Interface edits in an antibody Fv designed against a bacterial HMA domain-containing protein

The target was a bacterial HMA domain-containing protein: MLKSVTLEVIGNQSIACQGCEQRIERMLKALPGVERARAKASNQRIDILYDASKQDLSAMAEHLGAAGYQTKVM

The starting Fv, numbered sequentially along each chain, was: VH: EVQLVQSGGGLVKPGGSLRLSCAASGITLSRYFLSWVRQAPGKGLEWVSVIEPSDYAIYADSVKGRFTISRDNSKNTLYLQMNSLRAEDTAVYYCARLQYLPGSNALFLYWGQGTLVTVSS VL: DIQMTQSPSSLSASVGDRVTITCRASQSNGNPLNWYQQKPGKAPKLLIYATSSLQSGVPSRFSGSGSETEFTLTISSLHPDDFATYYCQQGDYDLRFTFGQGTKVEIK

Structure prediction before any mutation:
Amino acid sequence: MLKSVTLEVIGNQSIACQGCEQRIERMLKALPGVERARAKASNQRIDILYDASKQDLSAMAEHLGAAGYQTKVM
Amino acid sequence: EVQLVQSGGGLVKPGGSLRLSCAASGITLSRYFLSWVRQAPGKGLEWVSVIEPSDYAIYADSVKGRFTISRDNSKNTLYLQMNSLRAEDTAVYYCARLQYLPGSNALFLYWGQGTLVTVSS
Amino acid sequence: DIQMTQSPSSLSASVGDRVTITCRASQSNGNPLNWYQQKPGKAPKLLIYATSSLQSGVPSRFSGSGSETEFTLTISSLHPDDFATYYCQQGDYDLRFTFGQGTKVEIK
Repeated sequence: MLKSVTLEVIGNQSIACQGCEQRIERMLKALPGVERARAKASNQRIDILYDASKQDLSAMAEHLGAAGYQTKVM
Repeated sequence: EVQLVQSGGGLVKPGGSLRLSCAASGITLSRYFLSWVRQAPGKGLEWVSVIEPSDYAIYADSVKGRFTISRDNSKNTLYLQMNSLRAEDTAVYYCARLQYLPGSNALFLYWGQGTLVTVSS
Repeated sequence: DIQMTQSPSSLSASVGDRVTITCRASQSNGNPLNWYQQKPGKAPKLLIYATSSLQSGVPSRFSGSGSETEFTLTISSLHPDDFATYYCQQGDYDLRFTFGQGTKVEIK
């Protein structure tokens, strides 16, 4: 039931610093079913390991959007 | 619609404690950055604290160690616990929902009606 | 931390006047700036975000401009509804926020 996905941050707001990486990781790990999250400013990517029975991709992307990050699936 | 309804203000002596409440409707608190901003009588706006959806909290230096921001998702309510109150904490306290708009950092889009806290002997 | 200094602190103007309020940051952090309007007894209301973008429902007589350390809010022709206090605000990536000290616009 665990799935992995990589999102690319697109649009006006980018992952600008280590504090931004940590905030994104905290936000995602607080969602139900998210096991691991890693955000990297260097390549603007967010790697997520999640339980698909508890969480879905559109919900995670919407959550990131509420923090100003537009994303697309890689 | 998003509504932020505040309560819990009042008169308190220096050194005392008070808890402010801000009940949200039309949104789930777990999805938003929420903040407290205060305004001393006749003075400007001063940011106090922000809480992330993860419950990670950030404080202005003037209140760090004395104030605690928190939320209760089951009551859809934001709190500010104020301890060791001082005369300079006297202000109208606003809760606010942060928003990200195109081309901007987080900003204060929706505000509660404000709650007066008076710290006086 | 970045200090935000507004000028003037207050001004008196007549209906129809052009009003310009300046907000100066103590240093540039590359971030855009927001403007809020506040009337007595009310919560602040967003006017301008991202330095120059009008918030929904804000009249086109309001405009914002600037970059780096110097920003302006302009009211092209003052209306009775515009007598209020105006605040600039900037934040950073750490979610720490700074407001200017405010500019009170009064009826002459």

All structures here were predicted by computer, and all outcomes were calculated from the modelled interface rather than measured.

The first variant, heavy S54->D + Y100->W, ranked far worse than the starting design, which remained the parent. Heavy S54 in CDR-H2 had rested against target R26, and heavy Y100 in CDR-H3 against target Q13, A67 and G68. The variant could not be placed reliably on the target, and either edit may have been responsible.

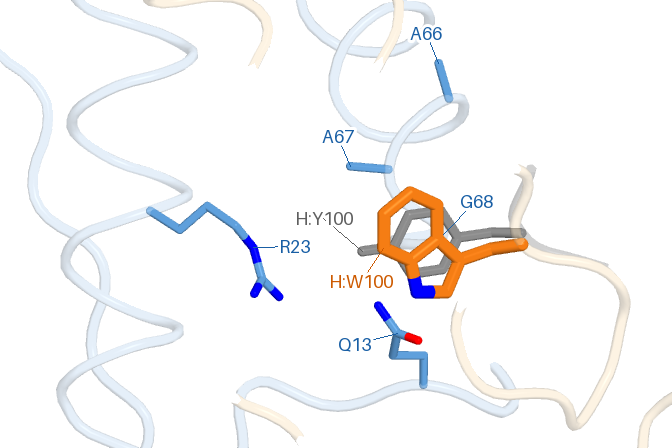
Heavy Y100->W is overlaid on the parent's pose near target Q13, A67 and G68, with the old side chain gray, the new one orange and target residues blue. In every panel, a dashed line is a polar contact in that particular model; the description keeps to bonds found in a majority of the models.

Heavy E52->W also ranked far worse. This CDR-H2 glutamate had lain against target R23 and formed a salt bridge with target R26, whereas tryptophan gave no dependable binding mode. A bulky, neutral ring probably suited these helical arginines poorly.

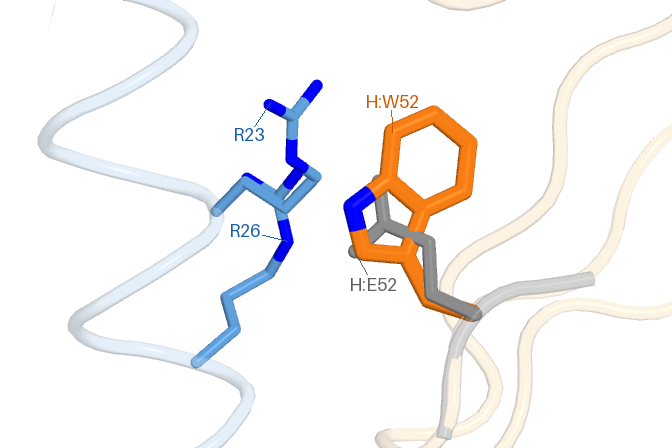
Heavy E52->W is overlaid on the parent's pose beside target R23 and R26.

Light N31->G + D94->E ranked better and became the parent. Light position 31 in CDR-L1 made no consistent contact before or after. In CDR-L3, light D94 had made none either, but the longer glutamate grazed target C17, G19 and R23. Bringing an acid toward the arginine may have helped, although the edits were not separated.

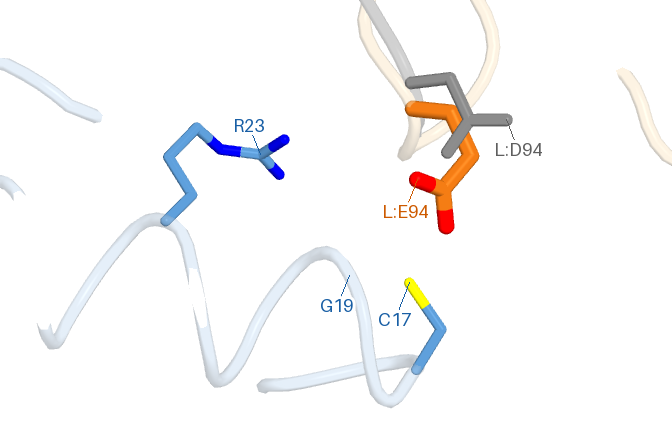
Light D94->E is shown with target C17, G19 and R23.

With heavy Y100->F + N105->L, the design ranked better again, and both CDR-H3 edits were kept. Phenylalanine retained the tyrosine's contacts with target Q13, A67 and G68, suggesting that the hydroxyl was dispensable. Leucine, like asparagine, only brushed target Q13. Heavy E52 also gained a salt bridge to target R23. Neither edit could be credited alone.

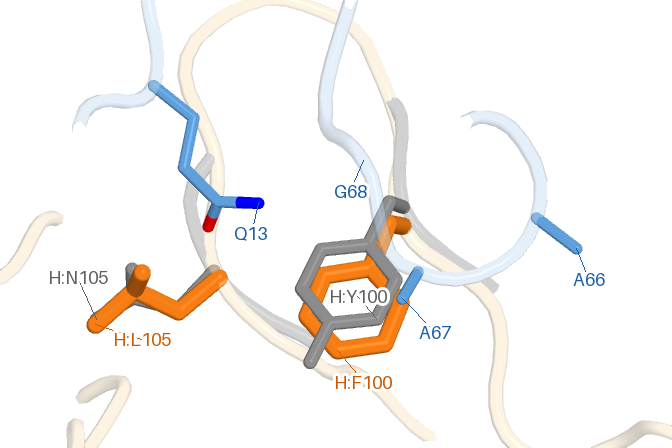
Heavy Y100->F + N105->L is shown with target Q13, A66, A67 and G68.

Heavy F100->L ranked worse. Leucine still met target A67 but lost target Q13 and G68, and new backbone hydrogen bonds from heavy G103 and S104 to target Q13 did not make up the difference. The phenyl ring seemed to span this helix-and-loop surface better.

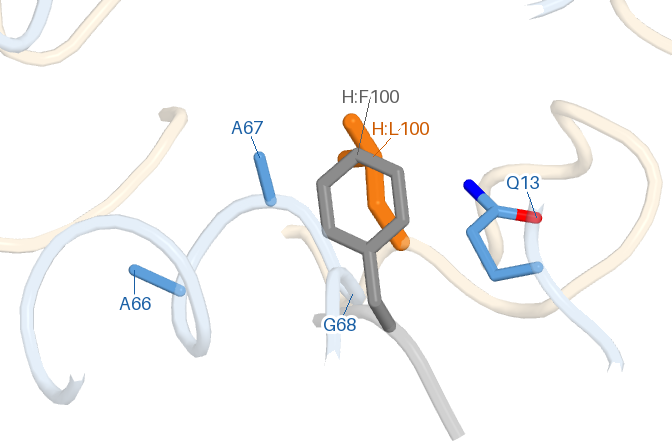
Heavy F100->L is shown with target Q13, A66, A67 and G68.

Light Q55->L, in CDR-L2, ranked better and was carried forward. Neither residue engaged the target consistently, so the contacts did not explain the gain.

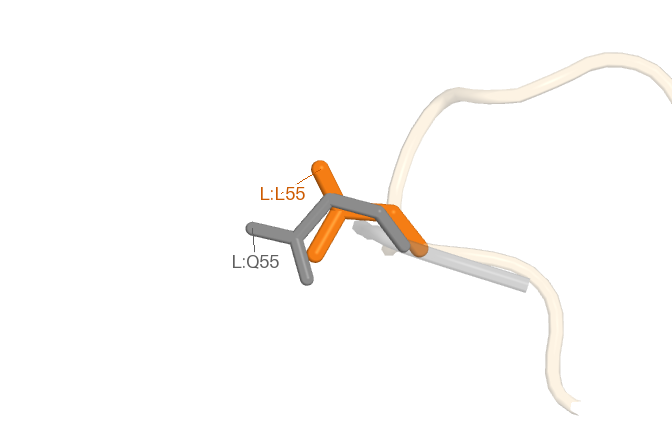
Light Q55->L is shown with no target residue close enough to draw.

The pair heavy P53->D + light L95->D ranked far worse. Heavy P53 in CDR-H2 had lightly touched target M27 and H63, and light L95 in CDR-L3 had leaned on target R23. No reliable complex emerged. Either acid may have put charge where nonpolar contact was preferred.

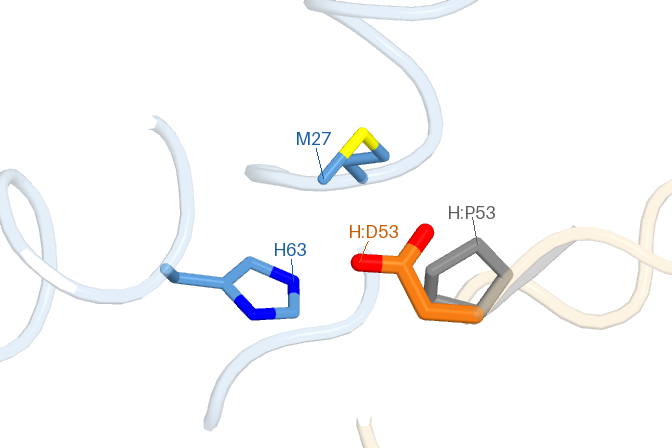
Heavy P53->D is overlaid on the parent's pose beside target M27 and H63.

Light Y93->D, in CDR-L3, likewise ranked far worse. The backbone hydrogen bond to target R23 survived, but packing moved from target A16 to C17 and C20. Heavy E52 lost its salt bridge to target R23, and heavy F100 and L105 lost contact with target Q13. Exchanging the ring for a small acid apparently unsettled the wider interface.

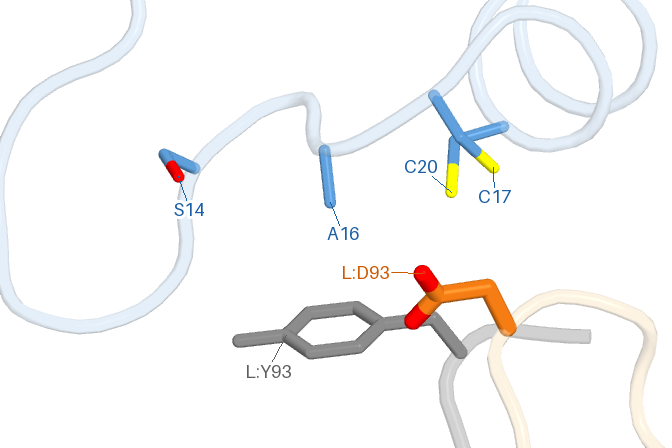
Light Y93->D is shown with target S14, A16, C17 and C20.

Heavy G103->K + light E94->K ranked worse. The CDR-H3 lysine sat against target N12, which glycine had only skimmed, while light K94 lost target C17 and remained at the edge of target R23. A positive charge near that arginine may have been unfavorable, but its effect was not isolated.

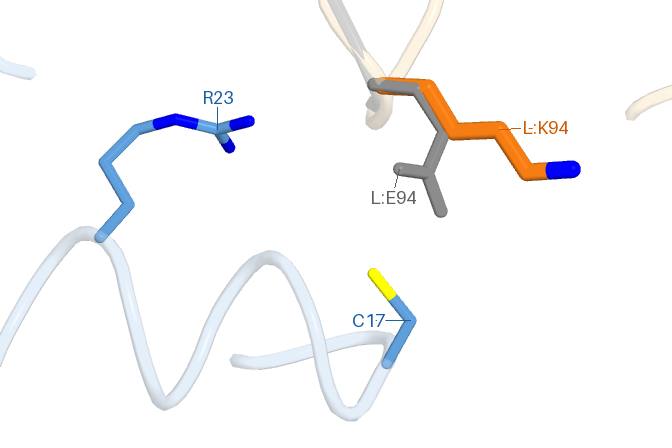
Light E94->K is shown with target C17 and R23.

On its own, light E94->L ranked far worse. Leucine kept the marginal contacts with target C17 and R23, while heavy R31 lost contact with target H63. Since the lysine-containing variant had suffered less, polarity may have mattered here as well as charge.

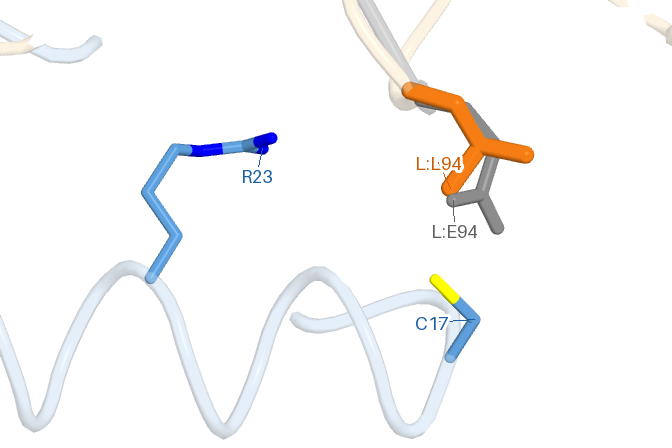
Light E94->L is shown with target C17 and R23.

Heavy E52->D ranked far worse than the parent. Glutamate had formed salt bridges with target R23 and R26, but aspartate left the binding mode uncertain. Because the charge was unchanged, the extra methylene of glutamate was probably needed to reach the arginines.

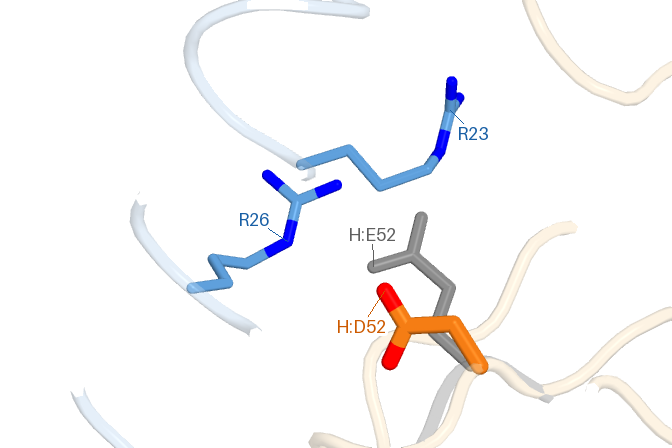
Heavy E52->D is overlaid on the parent's pose beside target R23 and R26.

Combining heavy S104->L + light E94->D gave a variant that ranked far worse. Heavy S104 in CDR-H3 had just reached target Q13, and light E94 had grazed target C17 and R23. The edited Fv had no convincing placement. Aspartate had been tolerated in the starting design, which cast suspicion on the larger leucine without proving it responsible.

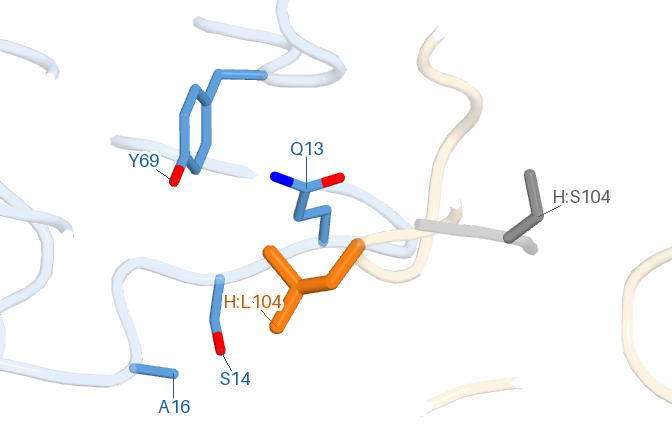
Heavy S104->L is overlaid on the parent's pose near target Q13, S14, A16 and Y69.

Heavy R31->S, in CDR-H1, ranked worse. Arginine had lain against target H63, whereas serine, presumably too short to cross the gap, made no lasting contact.

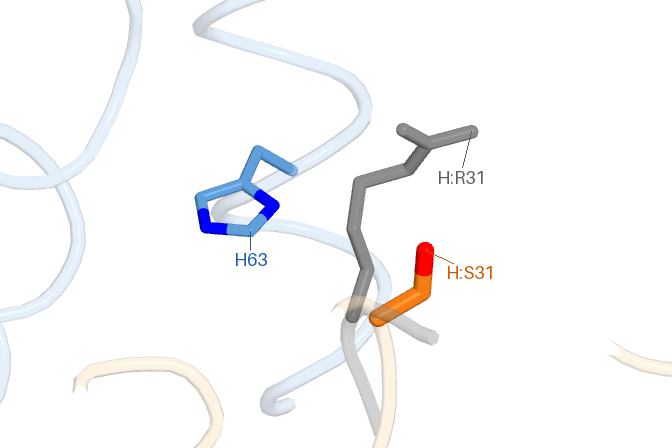
Heavy R31->S is shown with target H63.

Heavy F33->W + light L95->N ranked far worse. Heavy F33 in CDR-H1 had covered target R23, M27 and A67, and light L95 had also met target R23. The new complex could not be modelled with confidence. Crowding by tryptophan and loss of the leucine's nonpolar surface were both plausible causes.

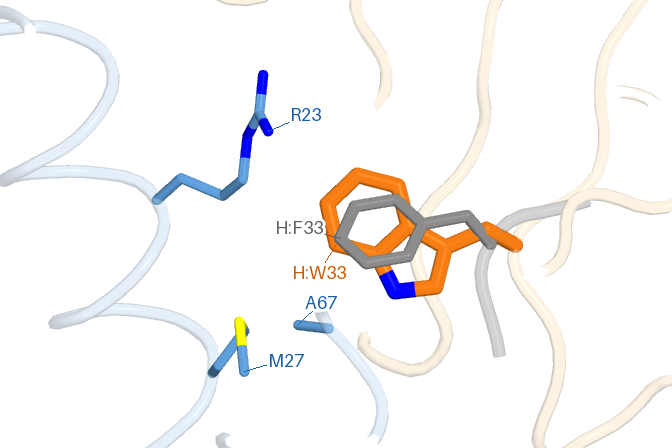
Heavy F33->W is shown with target R23, M27 and A67.

With heavy Y56->D, in CDR-H2, the design ranked far worse. Tyrosine had packed against target R26, and aspartate yielded no trustworthy pose. An aromatic face can lie along an arginine, and opposite charge on a short side chain was apparently no substitute.

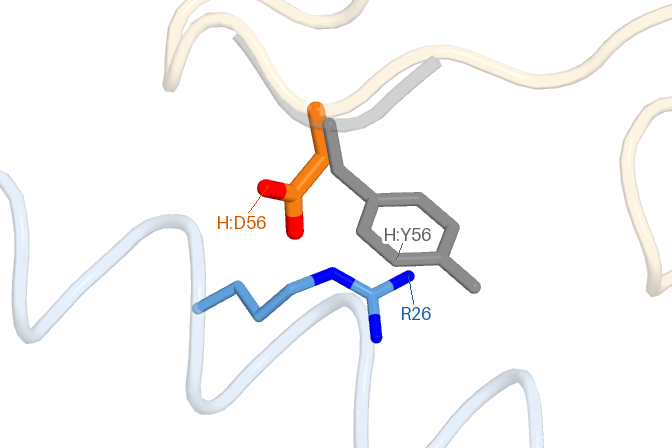
Heavy Y56->D is overlaid on the parent's pose beside target R26.

Heavy S104->V ranked worse. The serine's faint contact with target Q13 disappeared, as did the packing of heavy F100 and L105 against that residue. Heavy R31 traded target H63 for a salt bridge with target E62. The branched, nonpolar valine may have displaced CDR-H3, consistent with the earlier variant carrying leucine there.

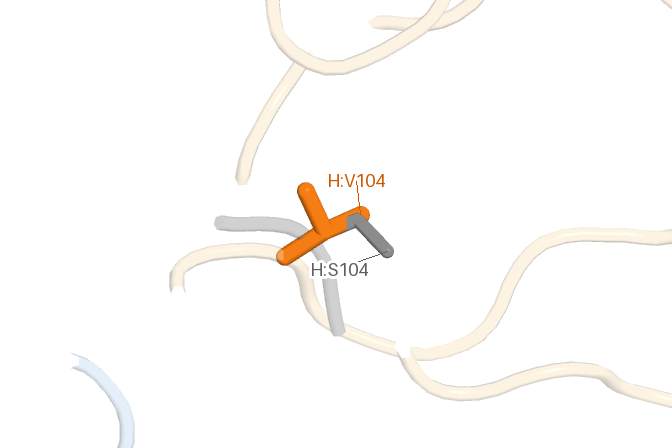
Heavy S104->V is shown with no target residue close enough to draw.

Heavy Y32->T, in CDR-H1, ranked better and became the parent. Neither side chain held a steady contact with the target, but neighboring heavy R31 gained packing against target L31. The smaller residue may have acted indirectly, letting the loop settle closer.

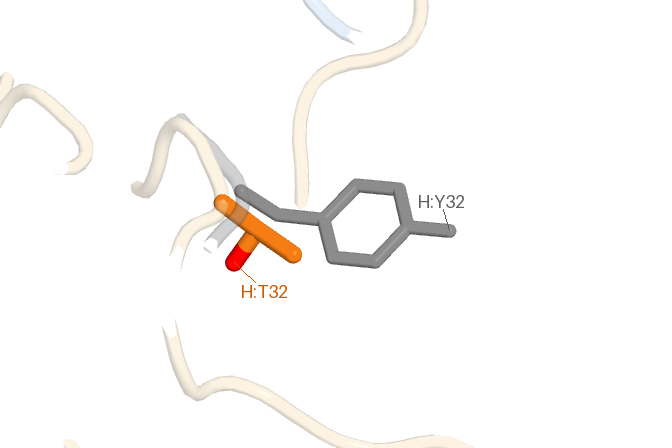
Heavy Y32->T is shown with no target residue close enough to draw.

Light Y93->I + E94->Y ranked far worse. Isoleucine kept target C20 and the backbone hydrogen bond to target R23 but exchanged target A16 for C17, as aspartate had. Light Y94 pressed against target C17 and gave up the glutamate's slight contacts with target G19 and R23. Both positions had been sensitive to single edits, so either could have contributed.

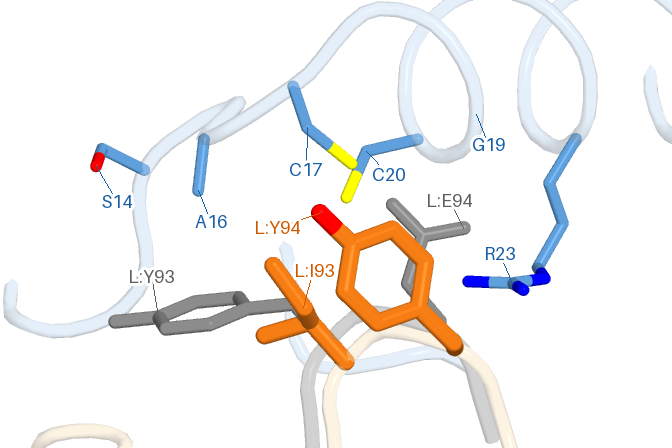
Light Y93->I + E94->Y is shown with target A16, C17, G19, C20 and R23.

The best design overall carried heavy Y32->T + Y100->F + N105->L and light N31->G + Q55->L + D94->E. It ranked far better than the start, and its interface was predicted with confidence.

Its sequence was: VH: EVQLVQSGGGLVKPGGSLRLSCAASGITLSRTFLSWVRQAPGKGLEWVSVIEPSDYAIYADSVKGRFTISRDNSKNTLYLQMNSLRAEDTAVYYCARLQFLPGSLALFLYWGQGTLVTVSS VL: DIQMTQSPSSLSASVGDRVTITCRASQSNGGPLNWYQQKPGKAPKLLIYATSSLLSGVPSRFSGSGSETEFTLTISSLHPDDFATYYCQQGDYELRFTFGQGTKVEIK

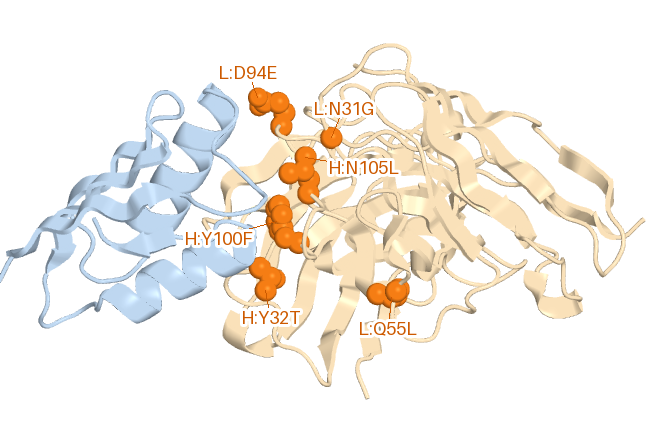
The whole final complex is shown with the target pale blue, the binder pale orange and the side chains that differ from the start as orange spheres.

The predictions favored a binder that surrounded target R23 and R26 with both charge and packing. Heavy position 52 called for glutamate, which reached both arginines. Around it, aromatic heavy Y56 and small heavy S54 met target R26, light L95 met target R23, and heavy F33 and P53 covered the helical surface around target M27. Of these surrounding residues, only heavy Y56 was edited alone. Elsewhere, the models preferred a phenyl ring at heavy 100 across target Q13, A67 and G68, tyrosine at light 93 against target A16, and a long arginine at heavy 31 against target L31 and H63. At the rim they favored glutamate at light 94 and a small, polar serine at heavy 104, while heavy T32 and light L55 helped without steady target contact.

For predicted binding, the edits to avoid were shortening heavy E52 or making it bulky and neutral, replacing contacting tyrosines with aspartate, and placing hydrophobic side chains at light 94 or heavy 104. Every variant that introduced tryptophan also ranked far worse, although that edit was isolated only at heavy 52. The favored designs preserved the character of the central contacts and made most of their changes at the margins.